Substitutions in a minibinder against an Agrobacterium DUF4145 protein

The target is a DUF4145 domain-containing protein from Agrobacterium.

Target sequence: MGYGRYQGRDADQIFPAPKTAHEDIPEVARNFLQQAFNVLNAPDAAAMVAGSAVDAMLKNKGYMKDSLYTRIDQALKDGVLTQGMADWAHSVRLGSNRPRHADAEKPHVSHEEAKISVEFAEALGHFLFVLTARVERGIADAQGAK

Starting binder: DDFVDKLFDIFRERFRPYFSEETLQEIKKDLREAFDGFERIGEKAGKLSEEEVEEAMYKKFMSLMEAAKKLAKKRKERKERKQ

Backbone model:
Amino acid sequence: MGYGRYQGRDADQIFPAPKTAHEDIPEVARNFLQQAFNVLNAPDAAAMVAGSAVDAMLKNKGYMKDSLYTRIDQALKDGVLTQGMADWAHSVRLGSNRPRHADAEKPHVSHEEAKISVEFAEALGHFLFVLTARVERGIADAQGAK
Amino acid sequence: DDFVDKLFDIFRERFRPYFSEETLQEIKKDLREAFDGFERIGEKAGKLSEEEVEEAMYKKFMSLMEAAKKLAKKRKERKERKQ
């Protein structure tokens, strides 16, 4: 039973580092997503921060009005989100609020619920930002090389 | 083959003059990661059907094509003003 870490690089093989949020996700949303990855062992915190990541993503897309509920609804109306994505975003929103609601039937978020919320936030970040950024860089590089 | 491969082939055919093969493969990887992310959510929680994920990815693909056209147009207009 070792108290310290494993020597050198062997520790990375046994205890893989938490996921890294993609650099093309805008800074505020990226920082929340990274925090969510880092705190999955605390499901209530992870779910709250995943909700913050989704909210920051929608704010970056220009949905600044009112609340996360309104931002999801408007993004759906504009076709930025499909109905299924909006339904899931609302599930993440509701899960992020449960630890703070006094009248909630189940105030704590399970590990699996938190993991799914964080996975949705990551997938949404890739969908909204990473694909677009990759294409924009590729076009800029091609035009610059001409 | 699968949906991501088919969608990527359409993208490559339309945009190969703009991108190196390395850039195209990175786009494919990013597309795969986004699709797989939503597919896992649908498998675990059932709110995103595979059809909904495919529709979303297709809509995103069309949006990317439009962004590419707009970026090319803006660079052309900027170049004309310098003359």
């Amino acid at each position: 039973m070792g108290y310290g870490r494993y020597q050198g690089r062997d520790a990375d093989q046994i205890f893989p580092a938490p996921k890294t949020a993609h650099e093309d996700i805008p800074e505020v949303a990226r920082n929340f997503l990274q925090q969510a990855f880092n705190v999955l062992n605390a499901p209530d915190a992870a779910a709250m921060v995943a909700g913050s990541a989704v909210d920051a993503m929608l704010k970056n897309k220009g949905y600044m009005k009112d609340s996360l509920y309104t931002r999801i609804d408007q993004a759906l109306k504009d076709g930025v989100l499909t109905q299924g994505m909006a339904d899931w975003a609302h599930s993440v929103r509701l899960g992020s609020n449960r630890p703070r609601h006094a009248d909630a039937e189940k105030p704590h978020v399970s590990h699996e619920e938190a993991k799914i919320s964080v996975e949705f936030a990551e997938a949404l970040g890739h969908f909204l930002f990473v694909l677009t950024a990759r294409v924009e860089r590729g076009i800029a590089d091609a035009q610059g090389a001409k | 083959d699968d949906f991501v491969d088919k969608l990527f082939d359409i993208f490559r055919e339309r945009f190969r003059p703009y991108f190196s093969e390395e850039t195209l493969q990175e786009i494919k990887k990013d597309l795969r990661e986004a699709f797989d992310g939503f597919e896992r959510i649908g498998e675990k929680a059932g709110k995103l059907s595979e059809e909904e994920v495919e529709e979303a990815m297709y809509k995103k693909f069309m949006s990317l094509m439009e962004a590419a056209k707009k970026l090319a147009k803006k660079r052309k207009e900027r170049k004309e003003r310098k003359q």

All structures and outcomes here are computed rather than measured, with each effect derived by comparing predicted interfaces.

1. K47→L, in a binder loop, is predicted to weaken binding. Binder K47 lies against target W88 and hydrogen-bonds to target S91. Leucine's side chain cannot make that bond, which may explain the loss, although the mutant cannot be placed reliably on the target. The starting design remains the baseline, the best design so far, from which the next mutant is made.

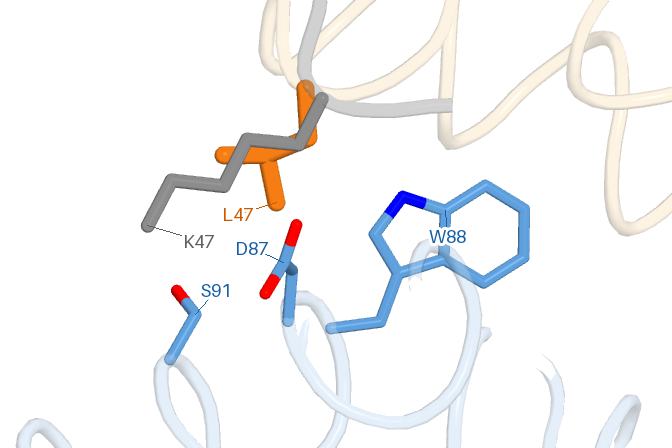
K47→L beside target D87, W88 and S91, with the old side chain gray, the new one orange and target residues blue. In every panel, a dashed line is a polar contact in that particular model; the description keeps to bonds found in a majority of the models.

2. Relative to the baseline, D30→N in binder helix 2 seems to leave predicted complex formation about the same. The aspartate touches target V130 and L131 and forms a salt bridge with target R134, whereas asparagine keeps only the V130 contact. The salt bridge therefore appears to contribute little overall. The substitution is not kept.

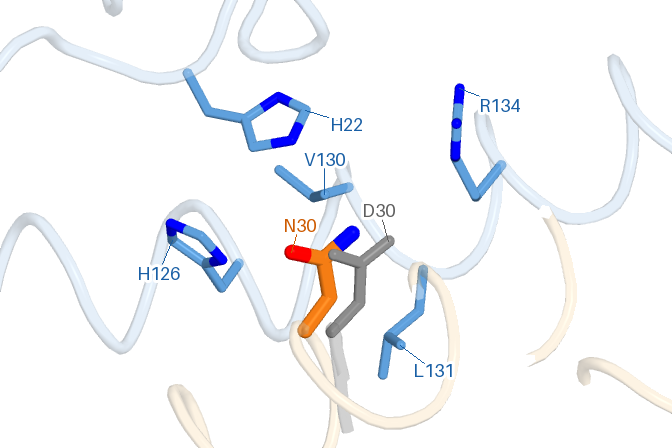
D30→N near target V130, L131 and R134.

3. The mutant combining F19→I, A34→S, F38→S and K60→Q shows a loss in predicted affinity. In the baseline, binder F38 sits against target M85, F120, A123 and F127, while binder K60 hydrogen-bonds to target T132 and the backbone of F127. Serine at 38 offers far less nonpolar surface, and glutamine at 60 has a shorter reach. Either could matter, but with four substitutions and no dependable model of the complex, the cause stays open. The baseline stands.

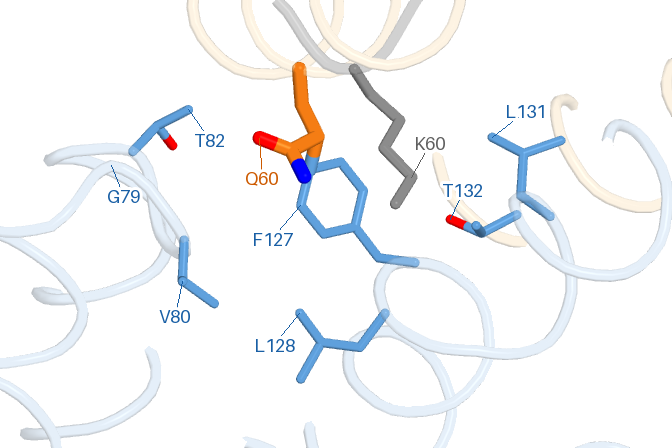
K60→Q near target F127, L128, L131 and T132.

4. Once I27→P, A34→P, G37→Y and F38→Y are introduced, the design is predicted to become a far weaker binder. All four lie in helix 2, where binder I27 meets target R134 and V135. Proline lacks the backbone hydrogen that helical hydrogen bonding needs, so two prolines plausibly distort this helix, though the tyrosines could also crowd the interface. The mutant's placement is too uncertain to tell, and it is discarded.

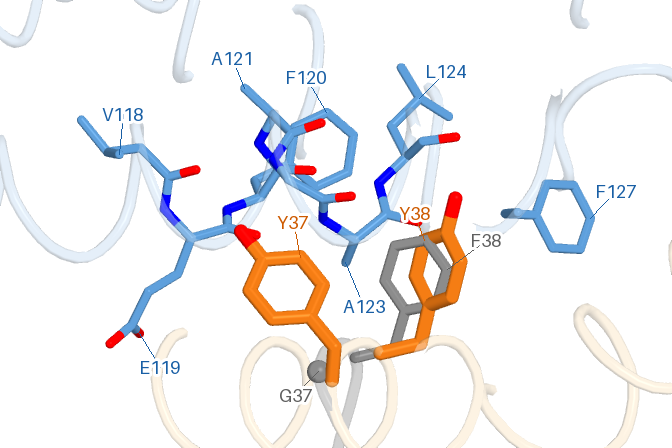
F38→Y and G37→Y near target F120, A123 and F127, with the mutant laid onto the earlier design's pose.

5. Mutant A34→E, in helix 2, is modelled as roughly equivalent to the baseline. The alanine only grazes target H126, F127 and L131, while glutamate rests against H126. Elsewhere, contacts appear with target I116 and T82 and are lost with target V130 and R134, so the changes may cancel. The baseline keeps alanine.

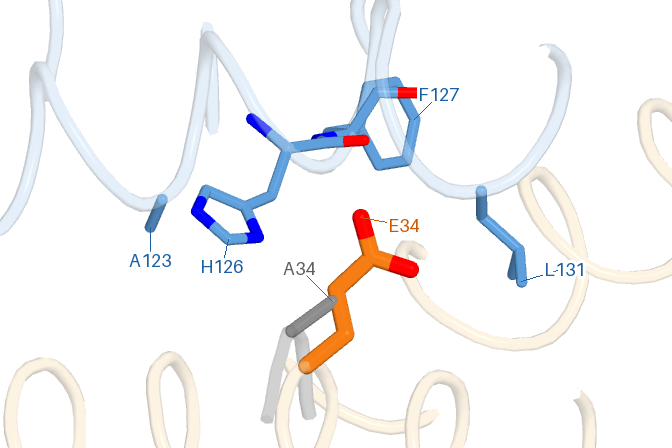
A34→E near target A123, H126, F127 and L131.

6. Following D30→V, the binder is predicted to bind more strongly. Valine gives up the salt bridge but lies against target V130, L131 and R134. Since neutral, polar asparagine brings no gain here, the benefit probably comes from adding nonpolar surface rather than simply removing charge. Even arginine offers a hydrocarbon stretch for such contact. V30 enters the baseline.

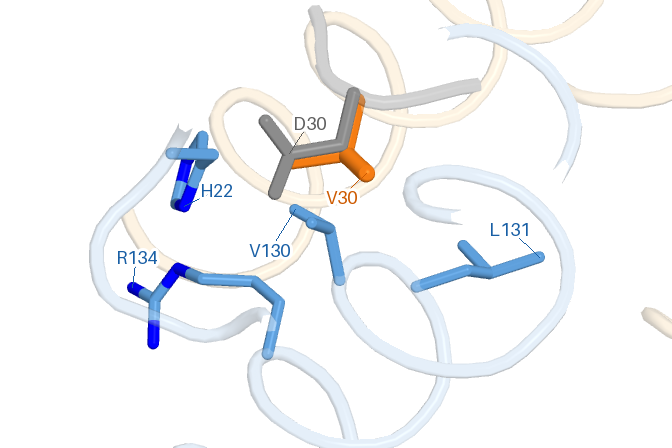
D30→V near target V130, L131 and R134.

7. Together, E26→M, L31→F, E52→L and M65→F greatly weaken predicted binding. In the baseline, binder E26 in helix 2 forms a salt bridge with target R134, and binder E52 in helix 3 hydrogen-bonds to the backbone of target G84. Their nonpolar replacements cannot reproduce these links. Binder L31 and M65 have little or no target contact, so phenylalanines there might instead disturb the binder's own fold. No reliable bound arrangement emerges to separate these possibilities, and the mutant is dropped.

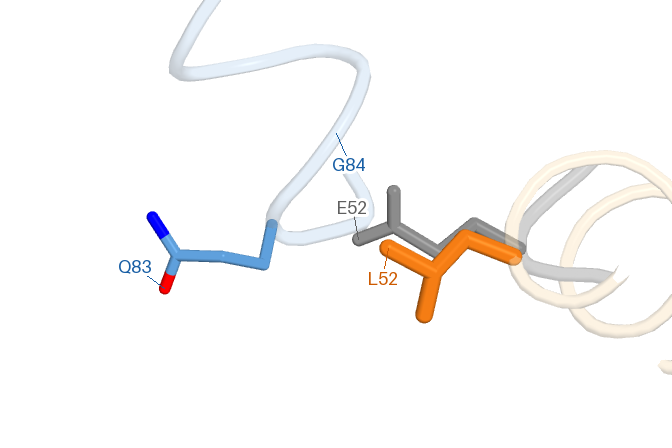
E52→L near target Q83 and G84.

8. Compared with the baseline, K79→R in helix 3 seems to leave modelled complex formation unaffected. The lysine only brushes target K146, and arginine finds no consistent partner. A swap that preserves charge at the fringe of an interface would be expected to do little. The baseline retains K79.

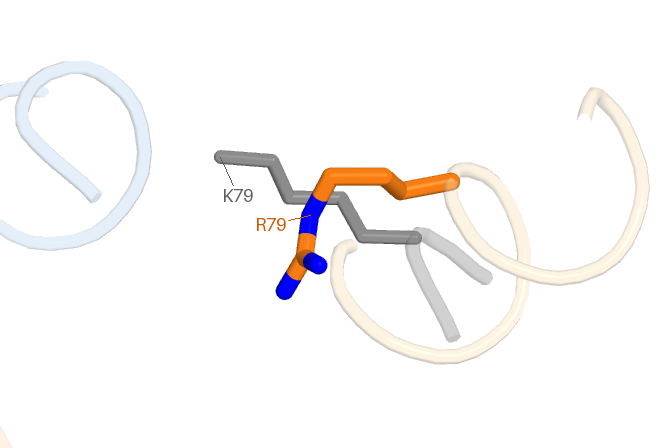
K79→R, with the old binder laid onto the new pose and no target residue close enough to draw.

9. Mutant R75→V, also in helix 3, shows a loss in computed affinity. The arginine touches target Q143 and hydrogen-bonds to the backbone of target A142. Valine keeps the Q143 contact but loses the bond, and new contacts from binder L71 and K79 apparently do not compensate. A long, polar side chain seems useful here, and R75 stays.

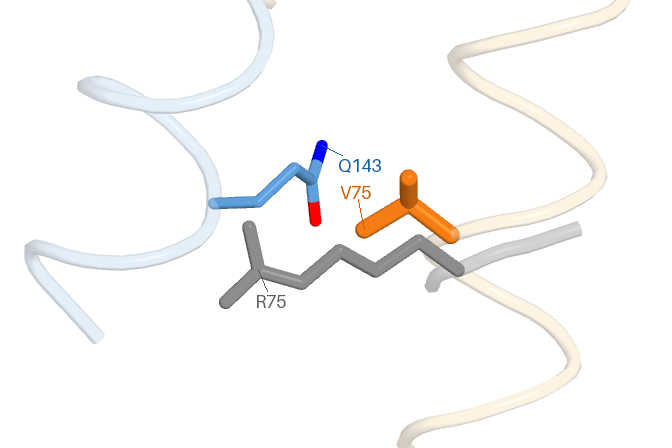
R75→V near target Q143, with the old binder laid onto the new pose.

10. With F19→M, T23→S, I27→L and E33→I introduced, the design becomes a tighter binder in the prediction. The partners hardly change: binder loop residue 19 still meets target G138 and I139, while in helix 2, residue 27 meets target V135, residue 33 meets target H126, and residue 23 stays marginal. Binder L71 gains a contact with target E136, and binder A34 loses one with target H126. These contacts do not explain the gain or single out a substitution. All four join the baseline.

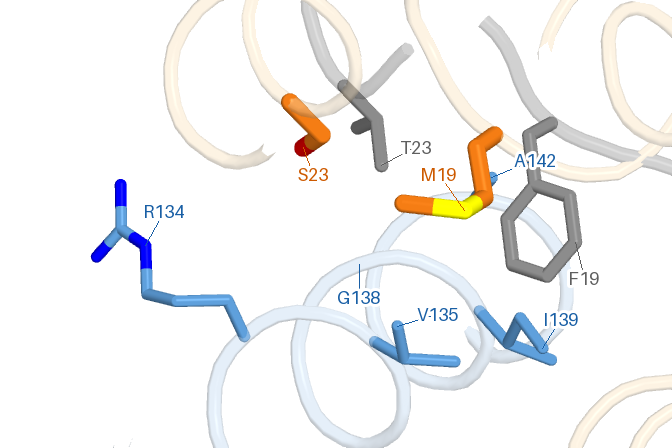
F19→M and T23→S near target R134, V135, G138 and I139.

11. Mutant A68→E, in helix 3, is predicted to be a compromised binder. The alanine sits just within reach of target V135 and I139. Glutamate makes fuller contact with I139, but binder L71 loses its own contact with that residue. Trading a leucine for a charged neighbour probably suits this nonpolar surface poorly. The baseline keeps A68.

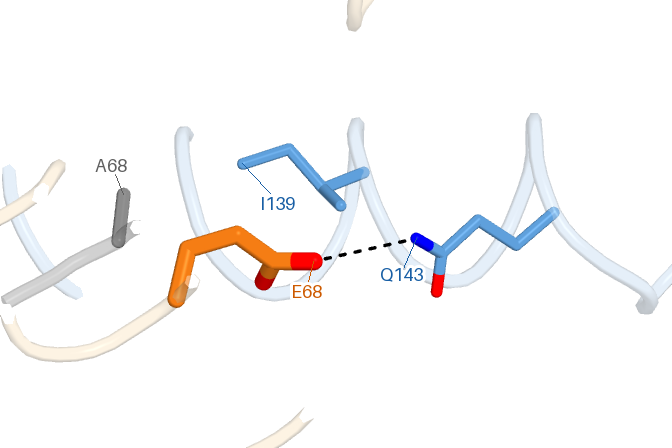
A68→E near target I139 and Q143, with the old binder laid onto the new pose.

12. Following L64→T in helix 3, the binder is expected to bind more weakly. Leucine spans target L131, T132 and V135, whereas the shorter, more polar threonine misses L131. Binder K60 also loses its hydrogen bond to the backbone of target F127, and binder L71 parts from target I139. L64 may thus help seat this whole stretch of helix, and it is retained.

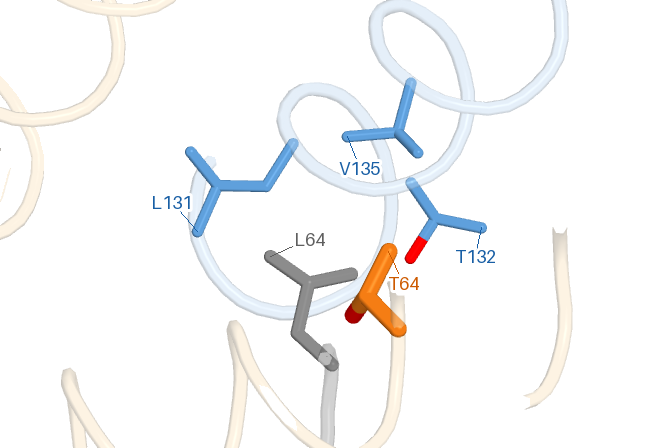
L64→T near target L131, T132 and V135.

13. The combination of L27→E, L31→A, L64→F and R75→I sharply weakens predicted binding. Binder residue 27 leaves target V135 for R134, and alanine at 31 nearly loses touch with target L131. Phenylalanine at 64 keeps leucine's partners, while isoleucine at 75 keeps target Q143 and exchanges A140 for I139. Poorer nonpolar coverage of target L131 and V135 is a plausible cause, but no substitution is isolated. None is kept.

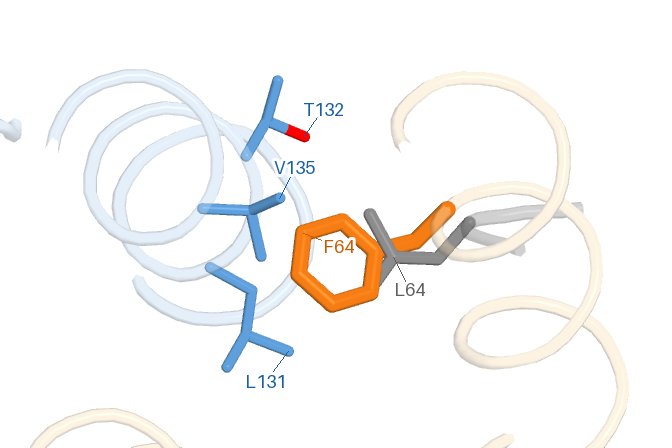
L64→F near target L131, T132 and V135.

14. Relative to the baseline, F38→L in helix 2 seems to strongly favor predicted complex formation. Phenylalanine touches target M85, F120, A123 and F127, while leucine keeps only A123 and F127. Elsewhere, however, binder F15, L27 and A34 gain contacts with target V135, R134 and H126, respectively. A smaller side chain that is still nonpolar may let the binder settle better along the target. The earlier serine and tyrosine mutants fit this reading, although their other substitutions prevent a clean comparison. L38 enters the baseline.

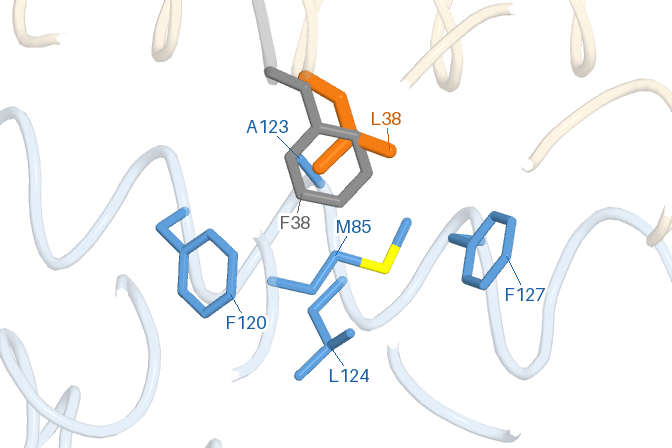
F38→L near target M85, F120, A123 and F127.

15. The mutant carrying M19→D, A34→M, K47→Y and L48→H shows a large loss in predicted affinity. Binder M19 covers target V135, G138 and I139, whereas aspartate holds no lasting contact. The other three gain interactions, including hydrogen bonds from binder Y47 to target S91 and from binder H48 to the backbone of target M85. Uncovering the nonpolar patch may outweigh these gains, but the salt bridge between binder K44 and target E119 also disappears, so the cause is uncertain. The baseline is unchanged.

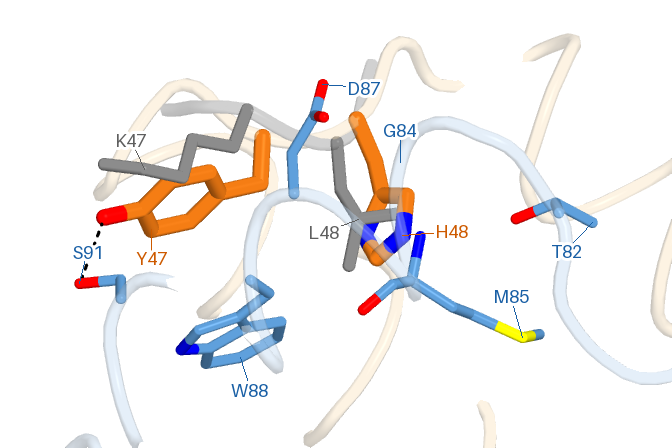
K47→Y and L48→H near target G84, M85, D87, W88 and S91.

16. Once E52→D is introduced in helix 3, the design is predicted to become a much weaker binder. Glutamate hydrogen-bonds to target T82 and the backbone of target G84. Aspartate has the same charge but is one carbon shorter, and it makes no stable target contact. Binder F15 and M19 also lose touch with target V135. Reach therefore appears to matter here in a way that charge alone cannot replace, and E52 stays.

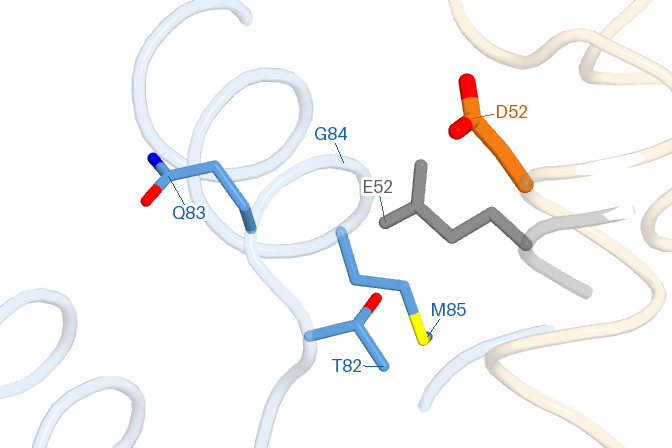
E52→D near target T82, Q83, G84 and M85.

The best design overall comes from mutant 14 and carries F19→M, T23→S, I27→L, D30→V, E33→I and F38→L. It is predicted to bind far better than the starting design, with a confidently modelled interface.

Final binder: DDFVDKLFDIFRERFRPYMSEESLQELKKVLRIAFDGLERIGEKAGKLSEEEVEEAMYKKFMSLMEAAKKLAKKRKERKERKQ

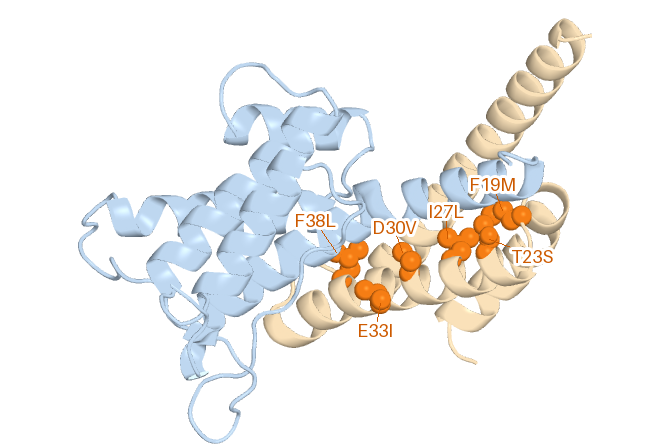
The whole final complex, with the target pale blue, the binder pale orange and side chains that differ from the start as orange spheres.

The predictions favor a nonpolar binder face along the target's helical surface from A123 to I139. The clearest evidence supports binder valine at 30 against target V130 and L131, leucine rather than phenylalanine at 38 against target A123 and F127, and leucine at 64 against target L131, T132 and V135. Binder M19, L27 and I33 extend this face, though they are supported only as a group with S23.

Around that face, the predictions favor long polar side chains: binder E52 reaching target T82 and G84, binder K47 beside target D87 and W88, and binder R75 at target Q143. They disfavor shortening binder residue 52 or 64, putting leucine at 47 or valine at 75, and placing glutamate at 68. Acidic residues at binder positions 19 and 27 and prolines in helix 2 also look best avoided, though that evidence comes only from combined substitutions.